# Mutating a minibinder against BRI1-associated receptor kinase 1

The target is a segment of Brassinosteroid insensitive 1-associated receptor kinase 1, from Pentapetalae: MLNLGNNNLSGTIPNSIGFLADLQSLNLYGNKFSGQIPFSIQNCTQLVKLDLSSNNLDGSVPTWIGTSLSKLKFLILRSNKLSGEISSALCQLSSLQILDLSDNRFTGIIPWCVTISLQ

The starting design is a 63-residue minibinder: MTWDELRKIIIKLSEQGEIKAPVYLDRDEDDPDDPSVYVSPEATKEEREILQRLYNQYKKDNQ

Structure prediction before any mutation:
């Protein structure tokens, strides 16, 4: 587990994080990270929880999250500047329990695998 | 209850195994009246009822 939450860290998330291939939990929430979610995280195939919430990340949610992080249960990207459409590739995450993409700039439709809205 | 409180409760229930069905949490700042909690069709009746009660409390508190 790597937890650096609430630490005023800035700049981009370093690509070297991909060297932690056995990482099961990555928590970088509450920092000032910018730029896109780094491609090297796809090497952390043992991830169960990815929490990058409350940063300044931009770009889209990468499709490789759905194809490479097959053990992911908690994907928490709330309160960033992420944009674009939410890819249906996330529906390939058969272990997914929580998807929190709130307070971003996403457009388009909600993935078909999560379709019942509470009223 | 606030959105952050509702979100944290739902995540806690999921981590504890009380809710095993996938839940999608989304709230558009530009349209706060839009539905913000989605649950998989695979959710049990009990799981949906738990989530519905929490969501109803959130909506009541934010009228």
């Amino acid at each position: 587990m790597l937890n650096l939450g609430n630490n005023n860290l800035s700049g981009t998330i370093p690509n070297s994080i991909g060297f932690l291939a056995d990482l099961q939990s990555l928590n970088l929430y509450g920092n000032k990270f910018s730029g896109q979610i780094p491609f090297s995280i796809q090497n952390c195939t043992q991830l169960v929880k990815l929490d990058l919430s409350s940063n300044n990340l931009d770009g889209s949610v990468p499709t490789w999250i759905g194809t490479s992080l097959s053990k992911l249960k908690f994907l928490i990207l709330r309160s960033n500047k992420l944009s674009g459409e939410i890819s249906s590739a996330l529906c390939q995450l058969s272990s997914l329990q929580i998807l929190d993409l709130s307070d971003n700039r996403f457009t388009g439709i909600i993935p078909w695998c999560v379709t019942i809205s509470l009223q | 209850m606030t959105w952050d409180e509702l979100r944290k409760i739902i995540i806690k229930l999921s981590e504890q195994g009380e809710i095993k069905a996938p839940v999608y949490l989304d709230r558009d700042e530009d349209d706060p009246d839009d539905p913000s909690v989605y649950v998989s069709p695979e959710a049990t009746k009990e799981e949906r009822e738990i989530l519905q009660r929490l969501y109803n409390q959130y909506k009541k508190d934010n009228q």

The site includes the target's strand residues Ile98, Leu99 and Asp100, the loops on either side, and the stretch from Ile110 to Gln119. All structures and binding outcomes here are computer predictions, not measurements.

Each mutant is built on and compared with the current lead, the best design so far. Mutations are always in the binder. The starting design has no reliably modelled position on the target, so there are no contacts to cite at first.

## The strands and their surroundings

Tyr55Phe removes a hydroxyl group from the binder's second helix. Would you expect a stronger or weaker binder?

Result: Neither; predicted binding is comparable, and the lead stays. The complex remains too uncertain to show what the ring touches.

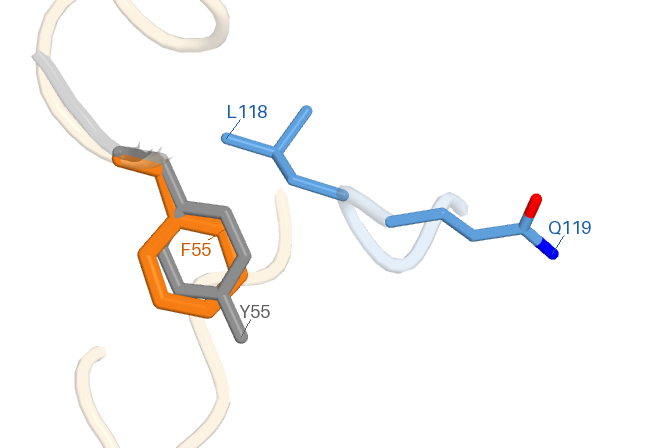
Tyr55Phe near target Leu118 and Gln119, with the old side chain gray, the new one orange and target residues blue. Throughout, dashed lines are the polar contacts of just the one model drawn; the text follows the consensus of the predictions, so the two can differ.

Tyr24Trp enlarges an aromatic side chain on the first strand. Would this mutant bind better or worse than the current lead?

Result: About the same in the prediction, so it is not kept. The larger ring alone does not settle the binder in place.

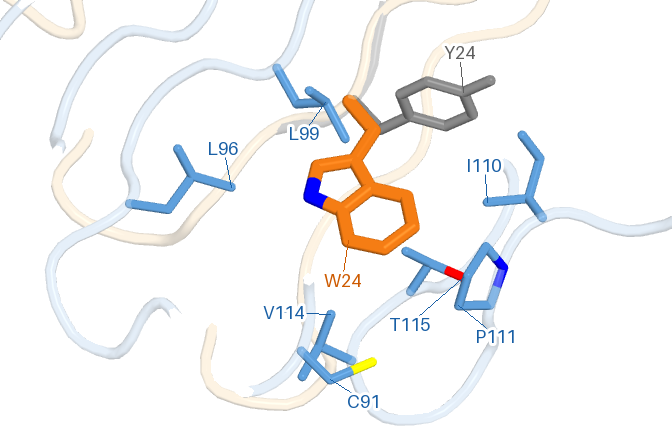
Tyr24Trp with target Leu96, Leu99, Pro111 and Val114 among the residues drawn.

Tyr38Trp makes the same exchange on the second strand. What does it do to affinity?

Result: Predicted affinity holds steady, and the lead is unchanged. Trp38 is modelled against target Ile110, Thr115, Ile116 and Ser117, but these contacts bring no clear advantage.

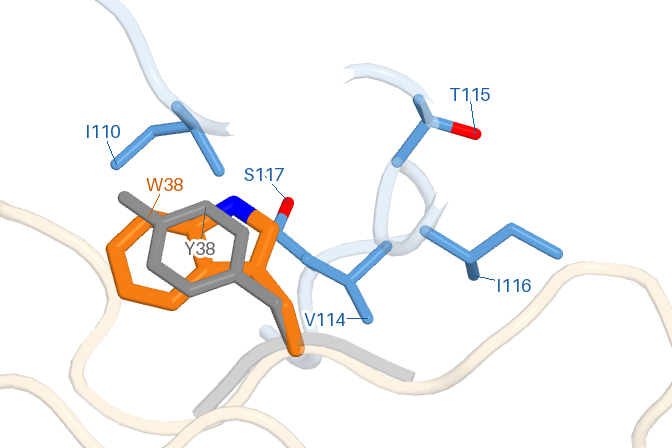
Tyr38Trp beside target Ile110, Val114, Thr115, Ile116 and Ser117.

Pro41Glu replaces a rigid loop residue with a flexible, acidic one. Is the outcome a stronger or weaker binder?

Result: Neither, by prediction, and the mutation is dropped. There is still no dependable binding arrangement to interpret.

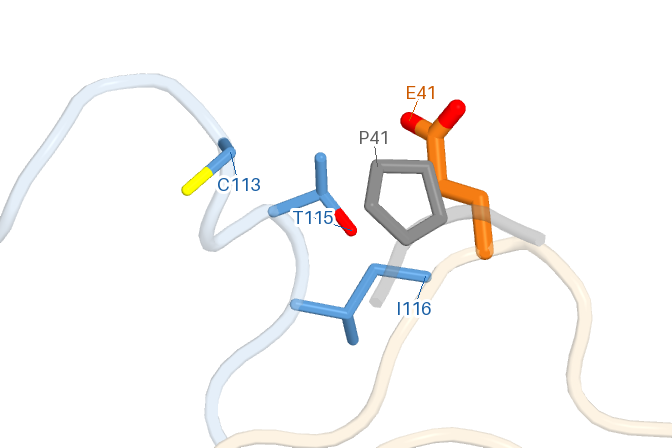
Pro41Glu near target Cys113, Thr115 and Ile116.

Leu25Tyr puts a hydroxyl-bearing ring on the first strand. Would the mutant bind better or worse?

Result: Worse, in the model, so Leu25 stays. Neither version docks convincingly, which leaves no contacts to explain the loss.

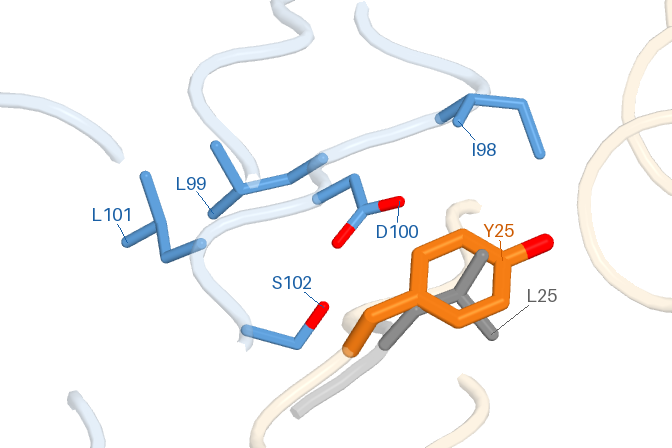
Leu25Tyr alongside target residues Ile98 through Ser102.

Val23Ile adds one carbon to a branched side chain on the same strand. How does affinity respond?

Result: It is predicted to stay level, and Val23 remains. Ile23 rests on target Ile98 and makes backbone hydrogen bonds with target Gln97 and Leu99. This suggests strand pairing, though valine can offer the same backbone groups.

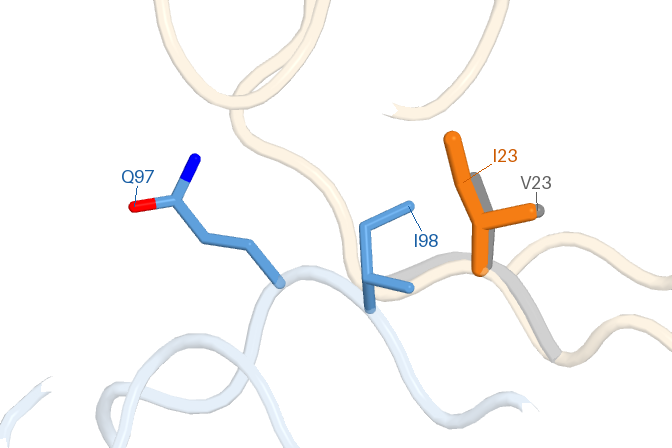
Val23Ile beside target Gln97 and Ile98.

Pro22Ser+Tyr24Trp changes the loop leading into the first strand and enlarges the nearby ring. Would you call this a stronger or weaker binder?

Result: Stronger, as predicted, and it becomes the current lead. Ser22 hydrogen-bonds to the backbone of target Leu96. Trp24 lies against target Leu90, Leu96, Leu99, Pro111, Cys113 and Val114, a largely nonpolar patch suited to a broad ring.

Tryptophan alone made no difference, so the serine appears necessary, perhaps because it helps align the strand. Serine is not tested alone, so the gain belongs to the pair.

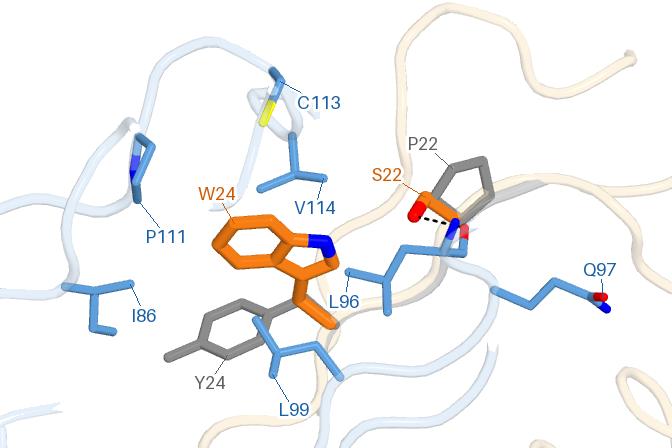
Pro22Ser+Tyr24Trp with target Leu96, Gln97, Leu99, Pro111 and Val114 among the residues drawn.

## Helix contacts and strand side chains

Arg7Lys+Gln52Met alters both helices. Arg7 forms a salt bridge with target Asp100 and lies against target Arg78 despite their shared charge. Gln52 touches target Leu118 and hydrogen-bonds to the backbone of target Gln119. Would the mutant bind better or worse?

Result: Far worse in the prediction, and it is rejected. The binder no longer has a well-defined position. Lysine lacks arginine's broad hydrogen-bonding group, and methionine lacks glutamine's amide. Either loss could matter, and this mutant cannot separate them.

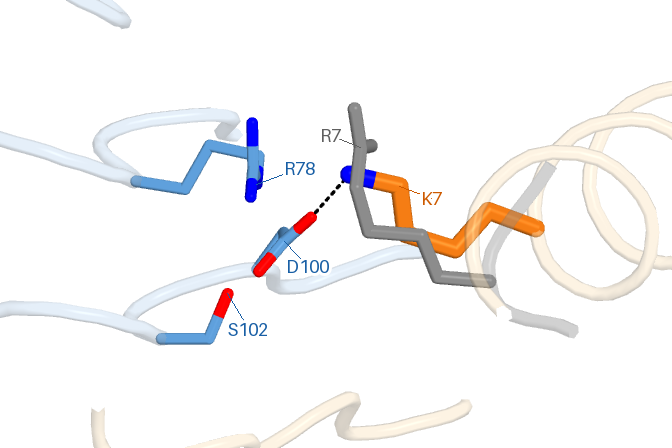
Arg7Lys near target Arg78, Asp100 and Ser102.

Ser22Ala removes the hydroxyl from the residue that bonds to the backbone of target Leu96. What happens to affinity?

Result: Predicted affinity falls, so Ser22 stays. The docking becomes uncertain again. With Trp24 present, simply having a residue other than proline here is not enough, which suggests that the hydroxyl itself helps.

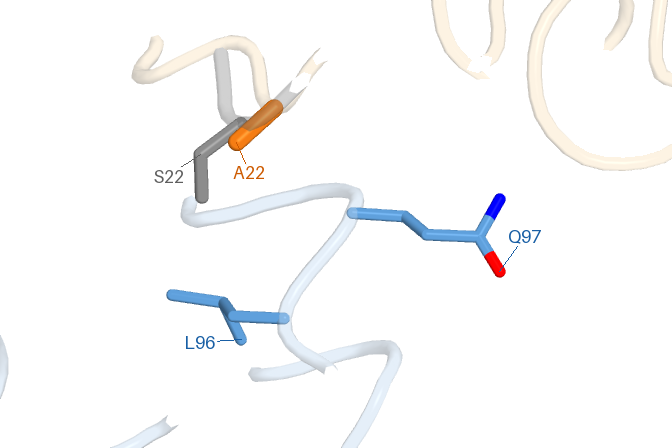
Ser22Ala beside target Leu96 and Gln97.

Tyr38Pro replaces a second-strand ring that contacts target Ile110, Val114 and Ser117. Do you expect a stronger or weaker binder?

Result: Much weaker, by prediction, and the lead stands. No reliable complex emerges. Proline removes the aromatic surface, lacks a backbone NH and fits strands poorly, so it may disturb both packing and fold. Tryptophan, tolerated in the starting design, has none of these drawbacks.

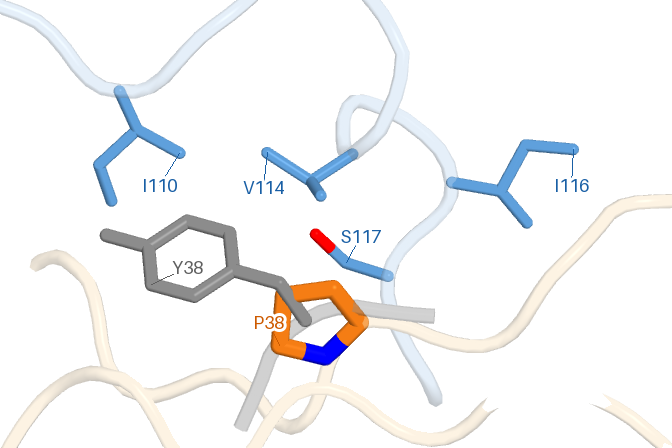
Tyr38Pro near target Ile110, Val114, Ile116 and Ser117.

Asp26Leu changes a first-strand residue that only grazes target Ile86, Leu101, Ser102 and Ile110. Would this mutant bind better or worse?

Result: Better, in the model, and it is the new lead. Leu26 packs against target Ile86, Leu101 and Ile110. Those nonpolar neighbours probably suit leucine better than a carboxylate, which is costly to strip of water. Elsewhere, binder Trp3 gains a hydrogen bond to target Ser102, and binder Arg48 meets target Ile116.

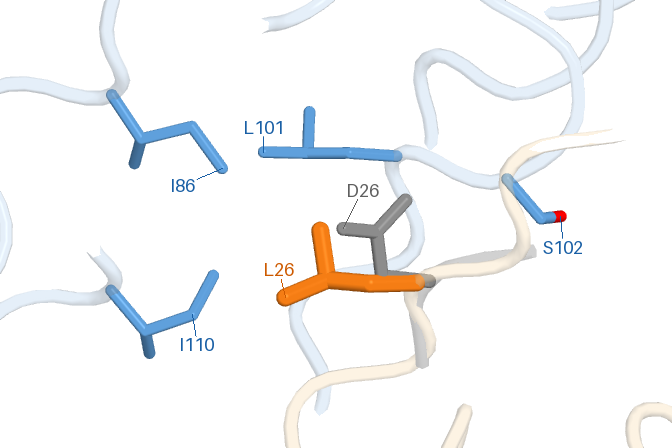
Asp26Leu among target Ile86, Leu101, Ser102 and Ile110.

Tyr55Phe returns, now in a lead where Tyr55 rests on target Leu118 and Gln119. What does it do to affinity?

Result: Nothing meaningful is predicted, and Tyr55 stays. Phenylalanine touches the same two residues, so the ring seems to supply the contact without help from the hydroxyl.

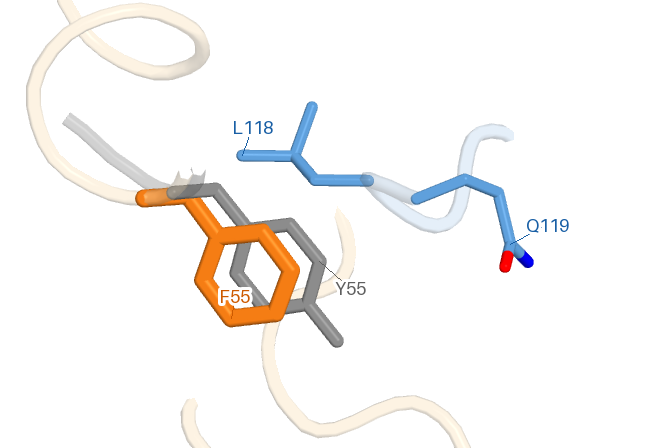
Tyr55Phe beside target Leu118 and Gln119.

Leu25Arg changes a residue that lies on target Asp100 and makes backbone hydrogen bonds with target Leu99, Leu101 and Ser102. Is the mutant a stronger or weaker binder?

Result: Weaker, as computed, so it is discarded. The backbone bonds survive, but Arg25 touches target Asp100 and Ser102 without forming a salt bridge and sits near the positive target Arg78. Binder Trp3 and Arg7 also shift their contacts.

Repulsion may contribute, but uncharged tyrosine also did worse in the starting design. A shared explanation could be that this position suits a compact, nonpolar side chain.

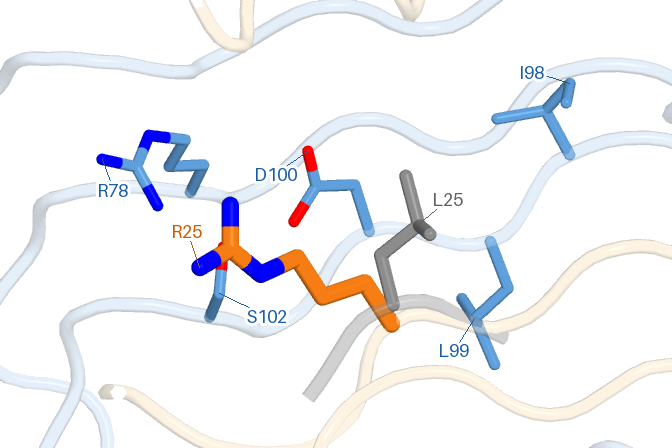
Leu25Arg with target Arg78, Asp100 and Ser102 among the residues drawn.

Ser14Tyr enlarges a first-helix residue that touches target Ile98 and hydrogen-bonds to target Gln97 through both backbone and side chain. Would it bind better or worse?

Result: Far worse, by prediction, and Ser14 is retained. Tyr14 packs on target Gln97 and Ile98 and bonds to the Gln97 backbone, but serine's bonding pattern is gone. Binder Glu15 also loses contact with target Phe74. The ring is probably too bulky for such a close approach of the helix.

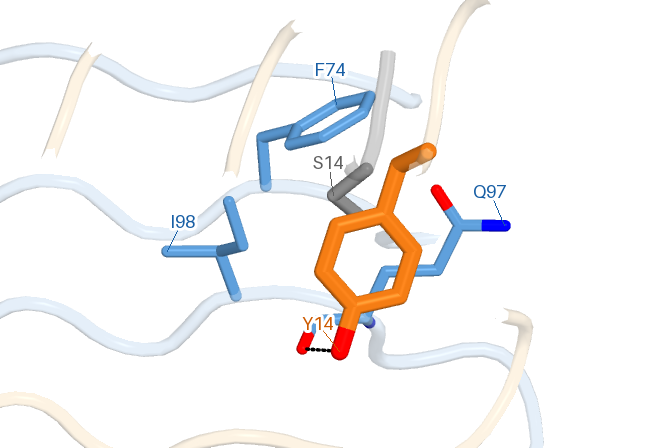
Ser14Tyr near target Phe74, Gln97 and Ile98.

## The loops and the second helix

Glu29Lys reverses the charge of a loop residue that has no consistent target contact. What does this do to affinity?

Result: It raises predicted affinity, and the mutant takes the lead. Lys29 only brushes target Asp103, too little to explain the gain. Replacing a negative charge with a positive one near that aspartate may help at a distance.

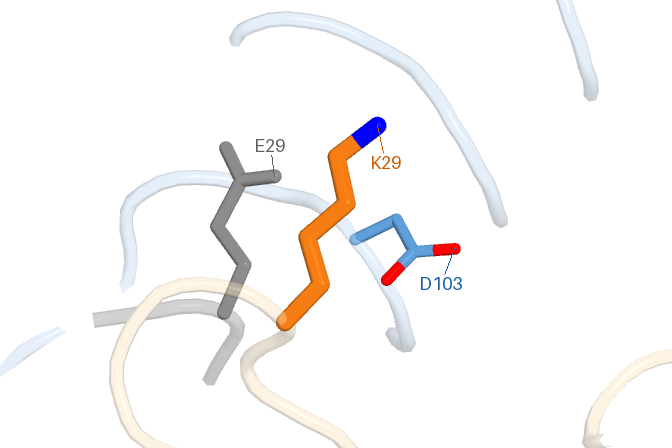
Glu29Lys near target Asp103.

Tyr55Phe is made in this lead, where Tyr55 still contacts target Leu118 and Gln119. Would you expect a stronger or weaker binder?

Result: Stronger, in the prediction, and Phe55 is carried forward. Its own partners are unchanged, and the differences lie elsewhere. Binder Arg27 now touches target Ser102, and binder Lys29 bonds to the backbone of target Asn80.

Meanwhile, binder Asp4 approaches the like-charged target Asp103, binder Trp3 loses its hydrogen bond to target Ser102, and binder Leu26 leaves target Leu101 and Ile110. These mixed shifts give no clear explanation. Since the mutation was neutral twice before, its benefit seems to depend on the rest of the sequence.

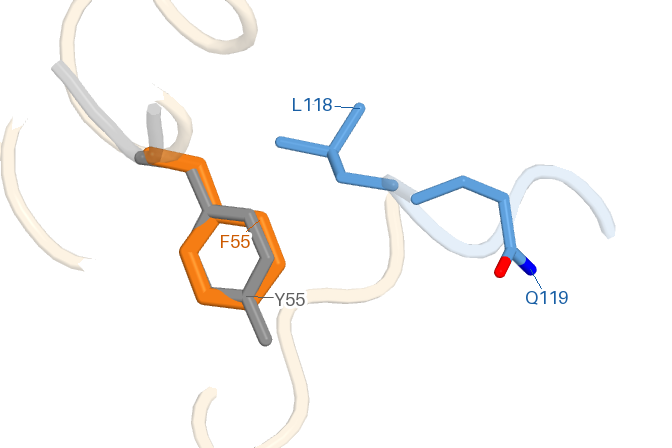
Tyr55Phe against target Leu118 and Gln119.

Glu42Asn neutralizes a loop residue with no lasting target contact. Would the mutant bind better or worse?

Result: About the same, as modelled, and Glu42 stays. Asparagine finds no steady partner either, consistent with a position outside the interface.

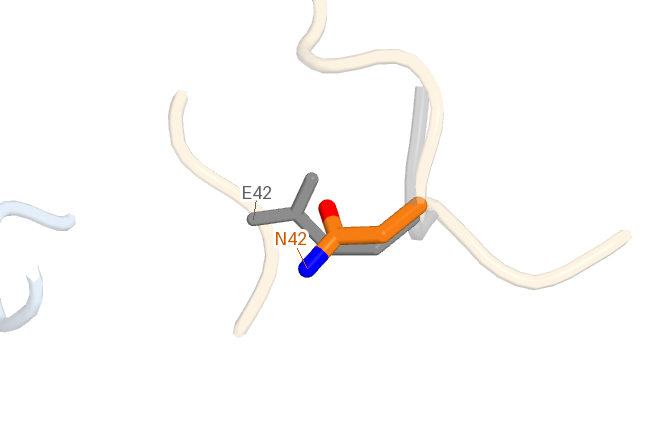
Glu42Asn, with no target residue close enough to be drawn.

Lys20Gly+Phe55Tyr removes a loop side chain that skims target Gln97 and restores the hydroxyl on the ring facing target Leu118 and Gln119. What happens to affinity?

Result: Predicted affinity drops, and the lead is kept. Gly20 makes no regular contact, while Tyr55 keeps the ring's partners. Binder Trp3 and Leu26 regain their earlier contacts, but binder Arg27 leaves target Ser102 and binder Glu15 loses a salt bridge to target Lys49. Undoing Tyr55Phe may account for the drop, though glycine's added flexibility cannot be excluded.

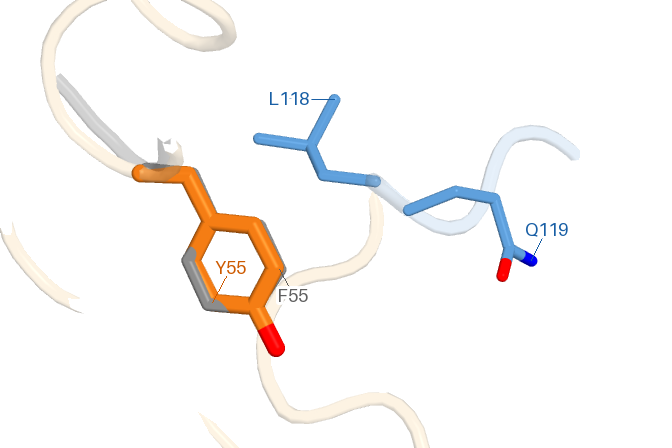
Phe55Tyr beside target Leu118 and Gln119.

## The whole interface

The best design carries Pro22Ser+Tyr24Trp+Asp26Leu+Glu29Lys+Tyr55Phe. It is predicted to bind far better than the starting design, with a confidently modelled interface.

Its sequence is: MTWDELRKIIIKLSEQGEIKASVWLLRDKDDPDDPSVYVSPEATKEEREILQRLFNQYKKDNQ

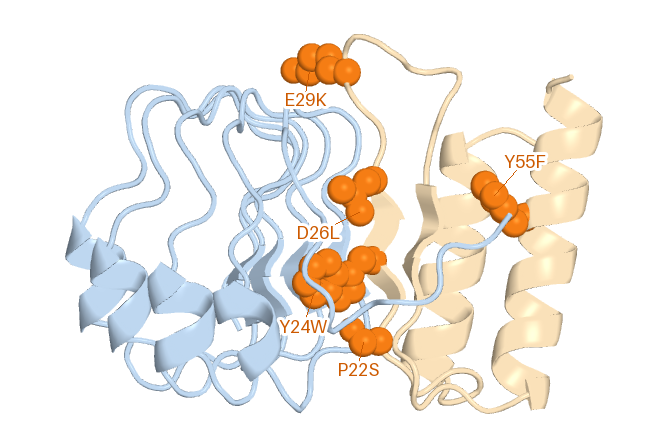
The final complex, with the target pale blue, the binder pale orange and side chains that differ from the start shown as orange spheres.

The predictions favor a binder that pairs backbone with two stretches of the target. Binder Val23, Leu25 and Arg27 follow target Gln97 to Asp103, while binder Val37 and Val39 bond to target Leu118 and Ile116.

Around this framework, they favor nonpolar side chains on nonpolar target surface: binder Trp24 on the patch around target Leu96, Leu99 and Val114, binder Leu26 by target Ile86, and an aromatic ring at binder position 38 by target Ile110. Binder Phe55, on target Leu118, is preferred to tyrosine only in the later background.

Small hydroxyl-bearing residues suit binder positions 14 and 22, next to target Gln97 and Leu96. Lysine is favored over glutamate at binder position 29. Salt bridges join binder Arg7, Glu15, Arg27 and Asp30 to target Asp100, Lys49, Asp103 and Arg105, respectively, though none is tested in isolation.

In the binder, the predictions argue against a bulky ring at 14, alanine at 22, tyrosine or arginine at 25, aspartate at 26, proline at 38, and replacing Arg7 and Gln52 together with lysine and methionine.